User: The target is a putative RNA polymerase sigma factor from the Terrabacteria group, possibly just one domain of it.

Target sequence: MDIEHLVSKAKLGDKNSLEMILKEFTPTIIKLSSCVYLSSYNMEDLIQEGYLYLFNIIKKYNPKKSKFKTYANISLKNNYNYLIRQNVKYHGELSYNKEINLDKDEMNYFLKDNFNIEDIFIKKALYKSLKSLDKKEFNILIHYYFKDGSLKDFSIKNNMSYYNCIKLKNTALYNLKEKFERVV

Starting nanobody, numbered sequentially along its chain: QVQLVESGGGLVQAGGSLRLSCAASGFTLSGNSAAWYRQAPGKEREWVAAILGYSGPQRYADSVKGRFTISRDNAKNTVYLQMNSLKPEDTAVYYCNVLRIGRGLLPKLYWGQGTQVTVSA

A model of the two together, with the target as the first chain:
């Protein structure tokens, strides 16, 4: 499939070429969407953001500057990073989202990794469940499991006994499991 | 059978208004993203407006911001495009598009047949 040919035809209004381009980039959009954790967006919303932006990418593409695949991969990444920045700034999302900061060669390696769509949904459901926890429960789970912090450090920072941190962590895990099972 | 049927196009004088409708059948529009595109003769098909799935954020192309409004009526399974302060440059065939996420998370795009909008000077 010659993506450059499809893009030139899509610019002229060819509907079939446009659909083929969108289908070609579906795995890319799904994989990039998997890196974005915004509680107000489900996975379908994130995929739709990617498709919407891809239409703009086709319009703006200049074949004299780069190959379309390279241009689109970087541009899609930049758009998801823009979405993260907007939602952290204006919607109170937590700052644990990390922007996708890859050059074009690193981006090609990232996009060639295997992915499992079931794992992506499990991760998104887990994030939503985490966001629904009480603030202290959320904070201890993020500290211990995602930032590799010790419970001793958490106890000092939060003026708690170590024993109470263990109890809080166990309660947070129990509540997380309950909320996750209800998300089905 | 999934179908999208656009209506509401026609001839209008500059400064006028039209409301386009996109009626969906064969699936529930709620939870899916919808968009409006347009294409003038000899030009690229261009995106105009979109309304995202459950959360409902709205997006607009710069050329139509402040003049066009996209909306959704889930009870009627219909997406609308309210077009105000129309200009001759808005003359085009307007297409409805819906993104569905099917089983296995594979997105599928559906297009309507289009409705003609003509804005006279």
């Amino acid at each position: 499939m010659d993506i450059e040919h499809l893009v030139s035809k899509a610019k002229l209004g060819d509907k079939n070429s446009l659909e083929m381009i969108l289908k070609e980039f579906t795995p890319t959009i799904i994989k990039l969407s998997s890196c974005v954790y915004l509680s107000s967006y489900n996975m379908e919303d994130l995929i739709q953001e990617g498709y919407l932006y891809l239409f703009n990418i086709i319009k703006k593409y200049n074949p004299k500057k780069s190959k379309f695949k390279t241009y689109a991969n970087i541009s899609l990444k930049n758009n998801y990073n823009y979405l993260i920045r907007q939602n952290v700034k204006y919607h109170g999302e937590l700052s644990y989202n990390k922007e996708i900061n890859l050059d074009k060669d690193e981006m090609n390696y990232f996009l060639k990794d295997n992915f499992n769509i079931e794992d992506i949904f499990i991760k998104k459901a887990l994030y939503k469940s985490l966001k629904s926890l009480d603030k202290k429960e959320f904070n201890i789970l993020i500290h211990y499991y995602f930032k590799d912090g010790s419970l001793k450090d958490f106890s000092i920072k939060n003026n708690m006994s170590y024993y109470n941190c263990i109890k809080l962590k166990n309660t947070a895990l129990y509540n997380l499991k309950e909320k996750f099972e209800r998300v089905v | 059978q999934v179908q999208l049927v656009e209506s509401g196009g026609g001839l209008v004088q500059a400064g006028g208004s039209l409301r386009l409708s996109c009626a969906a059948s064969g699936f529930t529009l709620s939870g899916n993203s919808a968009a409006w595109y347009r294409q003038a003769p000899g030009k690229e098909r261009e995106w105009v407006a979109a309304i995202l799935g459950y959360s409902g954020p709205q997006r607009y192309a710069d050329s139509v911001k402040g003049r066009f409004t996209i909306s959704r009526d889930n009870a009627k399974n219909t997406v609308y495009l309210q077009m105000n302060s129309l200009k001759p440059e808005d003359t085009a065939v307007y297409y409805c598009n819906v993104l569905r996420i099917g089983r296995g998370l594979l997105p599928k795009l559906y297009w309507g047949q289009g409705t003609q909008v003509t804005v006279s000077a």

Advisor: Every structure and outcome here comes from computed predictions, and no affinity is measured.

User: The first mutant changes the binder's Arg59 to Met in CDR2. The arginine forms a salt bridge with target Glu49, hydrogen-bonds to Tyr41 and rests against the target's Leu52. Gain, loss or no change?

Advisor: A predicted loss, with no reliable placement of the binder. Methionine is long but uncharged, so losing the salt bridge and hydrogen bond is the likely cause. The starting design remains the baseline.

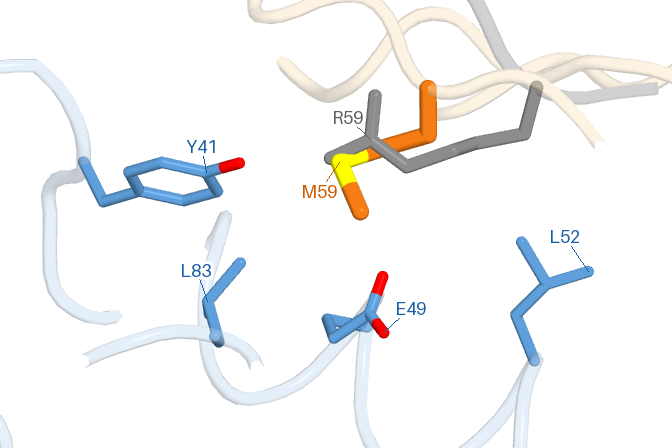
Arg59 to Met near target Tyr41, Glu49 and Leu52, with the old side chain gray, the new one orange and target residues blue. In every panel, a dashed line is a polar contact in that particular model; a bond that most other predictions lack is treated as absent in the text.

User: In CDR3, Pro107 lies against target Thr26 and Tyr51. What's Pro107 to Lys likely to do to binding?

Advisor: Likely nothing much, so the baseline stays. The lysine finds no lasting partner, and binder Leu105 leaves target Ile117. New contacts may compensate, including a hydrogen bond from binder Ser55 to the backbone of target Ser40.

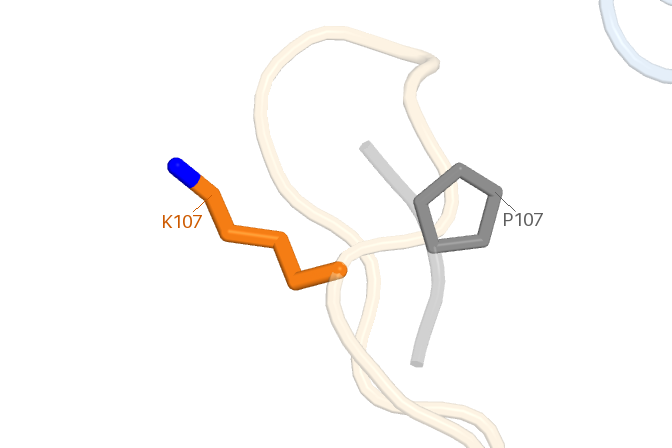
Pro107 to Lys, with the old binder laid onto the new pose and no target residue near enough to draw.

User: Asn32 in CDR1 only grazes target Gln48. Tighter or looser binding after Asn32 to Gly?

Advisor: Neither, really, in the prediction. Glycine gives up that faint contact, while the binder's Leu52 settles against Gln48. The asparagine seems to contribute little, and the baseline is unchanged.

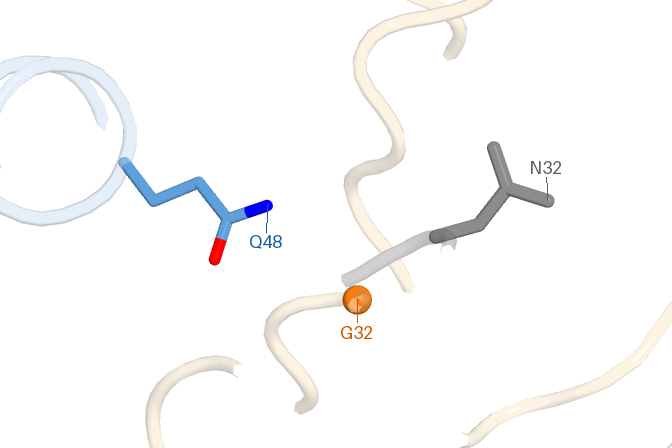
Asn32 to Gly beside target Gln48.

User: Lys108 in CDR3 has no consistent contact with the target. Gain, loss or no change from Lys108 to Ser?

Advisor: A predicted gain, and this mutant becomes the baseline. Serine just brushes target Glu19, and the binder's Leu52 picks up Gln48. Those contacts hardly explain it, since the Leu52 contact also appears in mutants that bring no benefit.

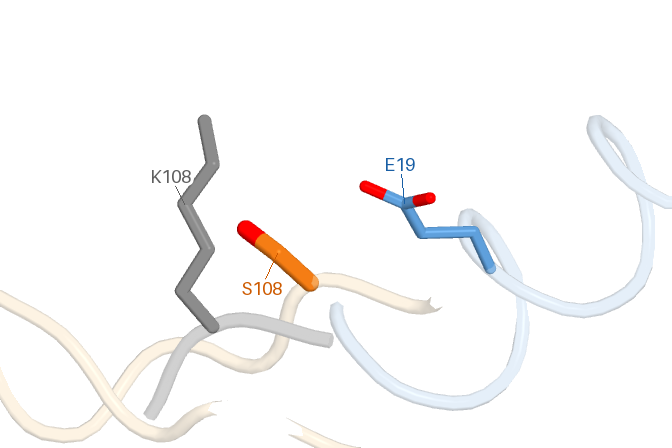
Lys108 to Ser beside target Glu19.

User: The next mutant combines Gly104 to Leu, Leu105 to Arg and Ser108 to Gly, all in CDR3. Gly104 skims target Thr26 and Ile30, and Ser108 skims Glu19. Leu105 nestles among target Ile30, Ile47, Ile117 and Phe121, with its backbone hydrogen-bonded to Tyr51. What's that likely to do to binding?

Advisor: Likely diminish it greatly, and no dependable complex emerges. Putting a charge in that hydrophobic pocket is a plausible cause, but the changes cannot be separated. None is kept.

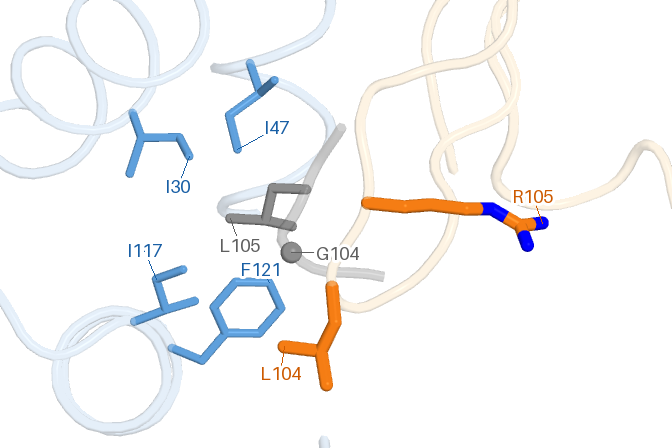
Leu105 to Arg and Gly104 to Leu, laid onto the earlier pose, with target Ile30, Ile47, Ile117 and Phe121.

User: The binder's Leu52, in CDR2, sits against target Gln48 and Glu49. Tighter or looser after Leu52 to Arg?

Advisor: Much looser, by the prediction, and the binding position becomes uncertain. Although the neighborhood is acidic, the site probably suits a compact nonpolar side chain better than a long charged one. Leucine stays.

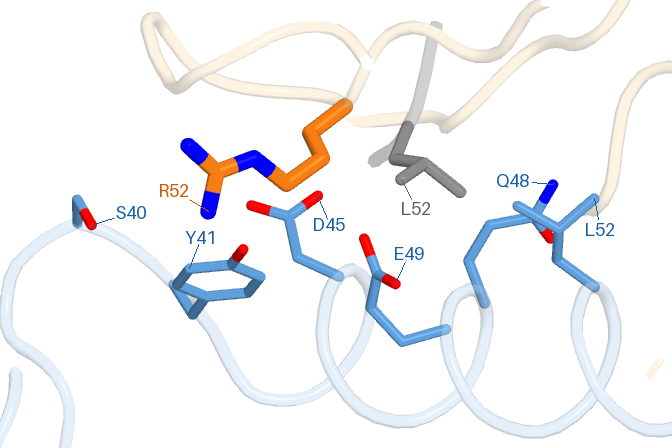
Binder Leu52 to Arg among target Tyr41, Asp45, Gln48 and Glu49.

User: Now take Ser33 to Asp in CDR1, with Leu52 to Pro and Gly53 to Asp in CDR2. Ser33 hydrogen-bonds to target Gln48, Leu52 meets Gln48 and Glu49, and Gly53 lightly touches Asp45. Gain, loss or no change?

Advisor: A large predicted loss, with no trustworthy arrangement of the pair. The aspartates may be repelled by the target's acidic residues, and proline may distort CDR2. No single change can be blamed, and the baseline holds.

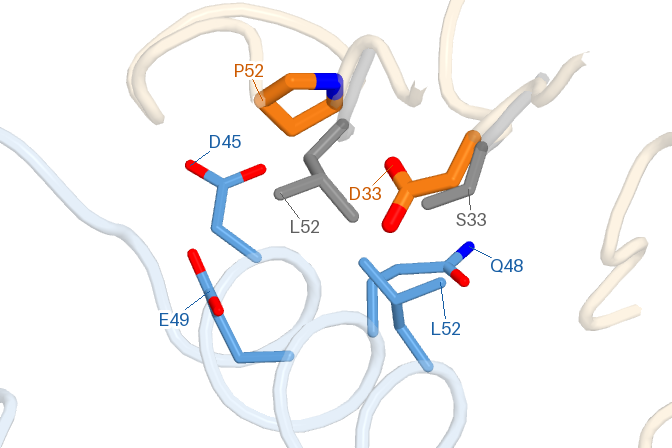
Binder Leu52 to Pro and Ser33 to Asp, laid onto the earlier pose, with target Asp45, Gln48 and Glu49.

User: Back to Leu105, in its pocket of target Ile30, Ile47, Ile117 and Phe121. What's Leu105 to Ile likely to do?

Advisor: Likely diminish binding, so it is dropped. Isoleucine keeps only a glancing contact with Ile117, and the binder moves, pulling its Leu106 off target Thr26 and its Pro107 off Leu22 and Lys23. Branching next to the backbone probably makes it a poor shape for the pocket, despite being just as hydrophobic.

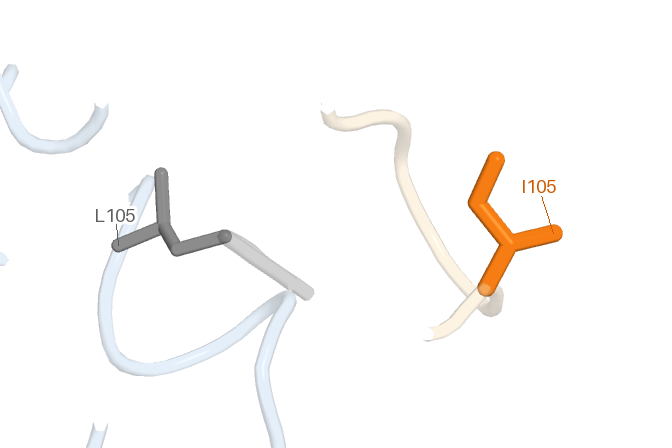
Leu105 to Ile, with the old binder laid onto the new pose and no target residue within drawing range.

User: Ile101 in CDR3 leans on target Ile47, Gln48 and Tyr51. Tighter or looser after Ile101 to Leu?

Advisor: Tighter, the prediction says, making this the new baseline. Leucine keeps those partners and also reaches target Glu44, perhaps because branching farther out fits this helix face better. In CDR2, Ser55 gains a backbone hydrogen bond to target Asp45, while the binder's Leu52 slips off Gln48.

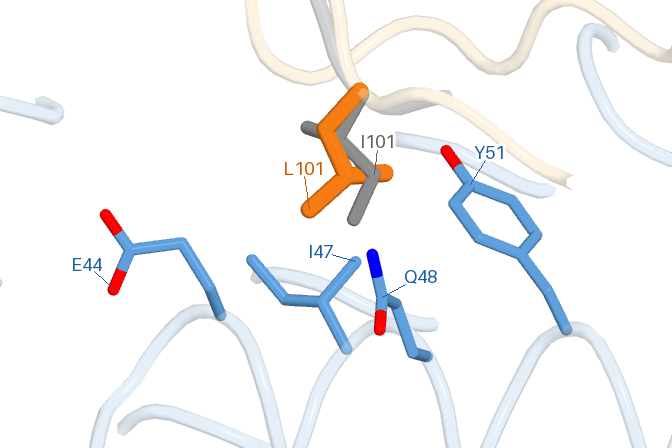
Ile101 to Leu against target Glu44, Ile47, Gln48 and Tyr51.

User: Another mutant has Leu99 to Phe, Ser108 to Ala and Leu109 to Arg in CDR3. Leu99 contacts target Tyr51, and Ser108 grazes Glu19. Leu109 lies along target Leu18, Glu19 and Leu22, with a backbone hydrogen bond to Glu19. Gain, loss or no change?

Advisor: A large predicted loss, and the binder has no convincing placement. Arginine may be unwelcome against the target's leucines, or phenylalanine may crowd Tyr51. This mutant cannot say which, and it is set aside.

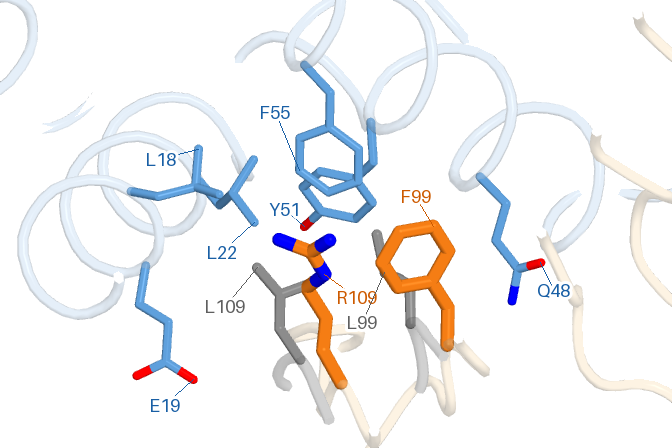
Leu109 to Arg and Leu99 to Phe, with target Leu18, Glu19, Leu22 and Tyr51.

User: What's Leu109 to Lys alone likely to do, at that same patch of target Leu18, Glu19 and Leu22?

Advisor: Likely diminish binding sharply. Lysine abandons the patch and the hydrogen bond, and lies against target Phe55 instead. Farther off, binder Trp47 loses target Asn56. The site appears to favor hydrophobic cover over positive charge, even with Glu19 nearby. The baseline keeps leucine.

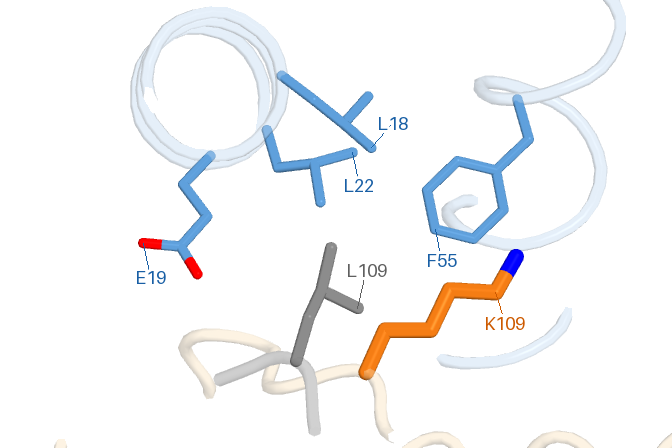
Leu109 to Lys near target Leu18, Glu19, Leu22 and Phe55.

User: Tighter or looser after Asn32 to Asp, where the asparagine is just within reach of target Gln48?

Advisor: Neither, really, as modelled, so it is not adopted. Aspartate makes the same slight contact. Together with the glycine result, this suggests a tolerant position.

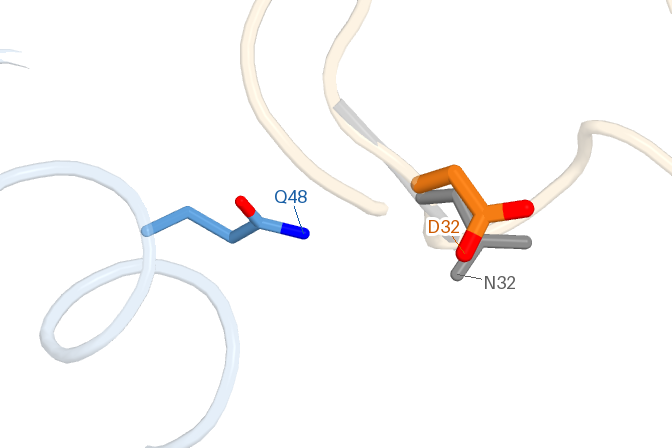
Asn32 to Asp beside target Gln48.

User: Gain, loss or no change from Leu109 to Trp, again starting from leucine's contacts with target Leu18, Glu19 and Leu22?

Advisor: A predicted loss, milder than with lysine, and the baseline stands. Tryptophan touches Leu22 and Phe55 but loses Leu18 and Glu19. Hydrogen bonds from binder Ser55 to target Asp45 and from Arg59 to Tyr41 also go. The double ring may be too bulky to sit where leucine does.

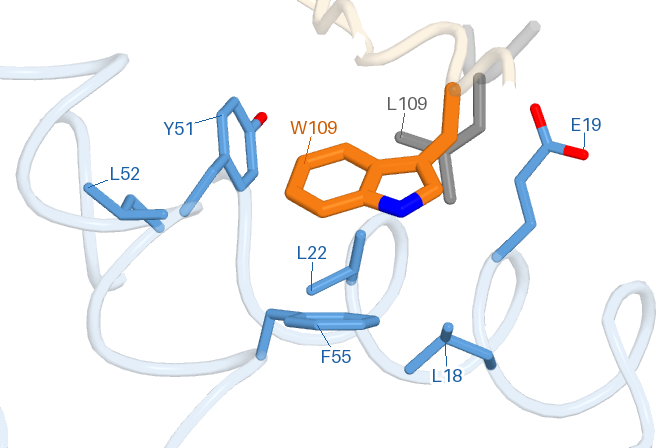
Leu109 to Trp among target Leu18, Glu19, Leu22 and Phe55.

User: Consider Tyr54 to Phe in CDR2, with Leu99 to Ile and Leu109 to Tyr. The backbone of Tyr54 hydrogen-bonds to target Asp45, Leu99 touches Tyr51, and Leu109 covers Leu18, Glu19 and Leu22. What's this likely to do to binding?

Advisor: Likely very little. Phe54 keeps the backbone bond. Ile99 adds the target's Leu52 and Phe55, plus a backbone bond to Gln48. Tyr109 trades Leu22 for Lys15 and Phe55, and hydrogen-bonds to Lys15 and Glu19. The extra contacts bring no predicted benefit, and gains and losses could be cancelling. The baseline stays.

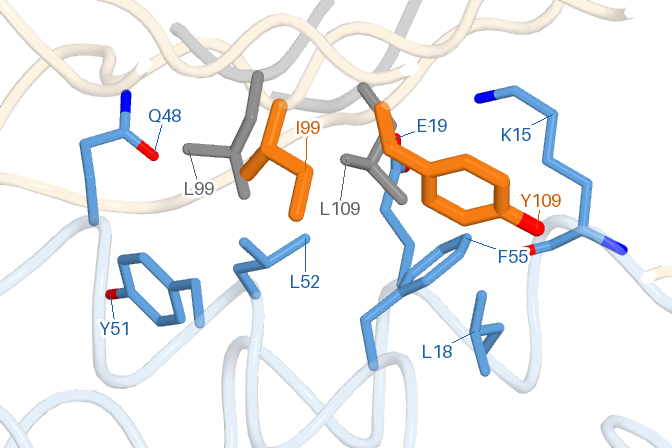
Leu109 to Tyr and Leu99 to Ile, with target Lys15, Leu18, Glu19, Tyr51 and Phe55.

User: Ser55 in CDR2 hydrogen-bonds to target Asp45 and the backbone of Ser40. Tighter or looser after Ser55 to Thr?

Advisor: Neither, really, in the model, and serine stays. Threonine holds none of those bonds reliably, which suggests they are worth little, perhaps because water can replace them.

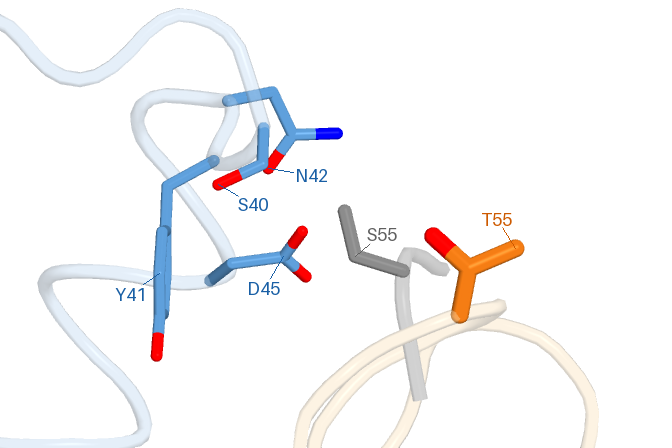
Ser55 to Thr near target Ser40, Tyr41, Asn42 and Asp45.

User: Now Ser33 to Ala, Arg100 to Lys and Leu105 to Tyr. Ser33 hydrogen-bonds to target Gln48, and Arg100 in CDR3 has no regular partner. Leu105 occupies the pocket of target Ile30, Ile47, Ile117 and Phe121. Gain, loss or no change?

Advisor: A predicted gain, and all three changes enter the baseline. Ala33 rests on Gln48 without the hydrogen bonds, and Lys100 stays free of the target. Tyr105 exchanges Phe121 for Glu44, keeping the isoleucines and the backbone bond to Tyr51. The binder's Leu52 moves onto target Tyr41, Asp45 and Gln48. The ring may suit a hydrophobic pocket with a polar rim, but no change can be credited alone.

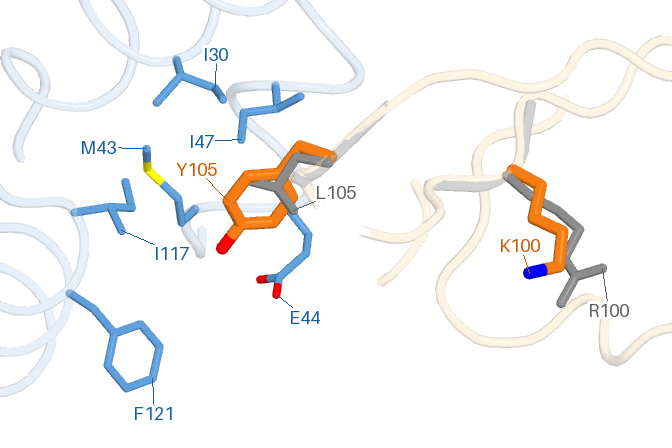
Leu105 to Tyr and Arg100 to Lys, with target Ile30, Glu44, Ile47, Ile117 and Phe121.

User: Gly56 in CDR2 makes fleeting contact with target Ser40, Tyr41 and Asp45. What's Gly56 to Pro likely to do?

Advisor: Likely nothing, so it is not carried forward. Proline makes no persistent contact, and neighboring Ser55 swaps its side-chain hydrogen bonds for packing against target Tyr41 and Asp45. This turn seems able to rearrange at little cost.

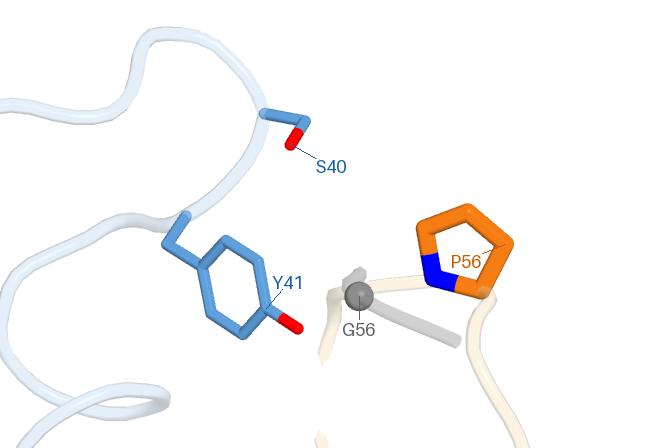
Gly56 to Pro beside target Ser40 and Tyr41.

User: Which design comes out best overall?

Advisor: The one carrying Ser33 to Ala, Arg100 to Lys, Ile101 to Leu, Leu105 to Tyr and Lys108 to Ser. It is predicted to bind far better than the start, with a confidently modelled interface.

Its sequence is: QVQLVESGGGLVQAGGSLRLSCAASGFTLSGNAAAWYRQAPGKEREWVAAILGYSGPQRYADSVKGRFTISRDNAKNTVYLQMNSLKPEDTAVYYCNVLKLGRGYLPSLYWGQGTQVTVSA

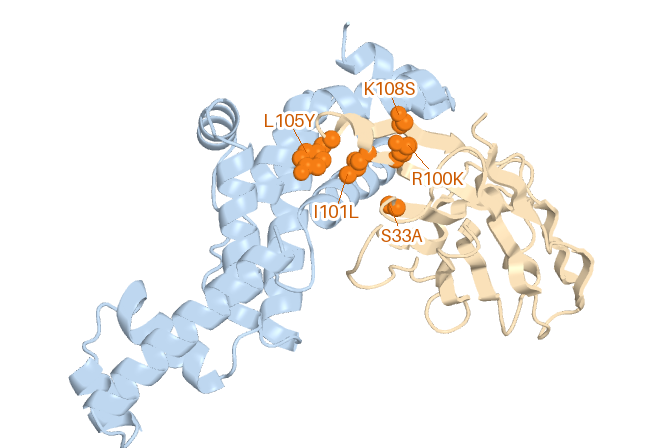
The whole final complex, with the target pale blue, the binder pale orange and side chains that differ from the start as orange spheres.

User: What does this target want from a binder?

Advisor: The predictions favor well-shaped hydrophobic side chains in CDR3. Position 101 prefers leucine to isoleucine against target Glu44, Ile47, Gln48 and Tyr51. Position 105 takes leucine, or tyrosine as part of the best combination, against target Ile30, Ile47 and Ile117. Position 109 suits leucine over target Leu18 and Leu22, with tyrosine tolerated alongside other changes.

In CDR2, they favor the binder's Leu52 near target Gln48, and Arg59 paired with Glu49. Binder positions 32, 55, 56 and 107 tolerate the changes tried, and serine is preferred to lysine at 108.

They argue against positive charge at binder positions 52 and 109, and possibly 105, even with acidic target residues close by. Isoleucine at 105, tryptophan at 109 and methionine at 59 are also best avoided.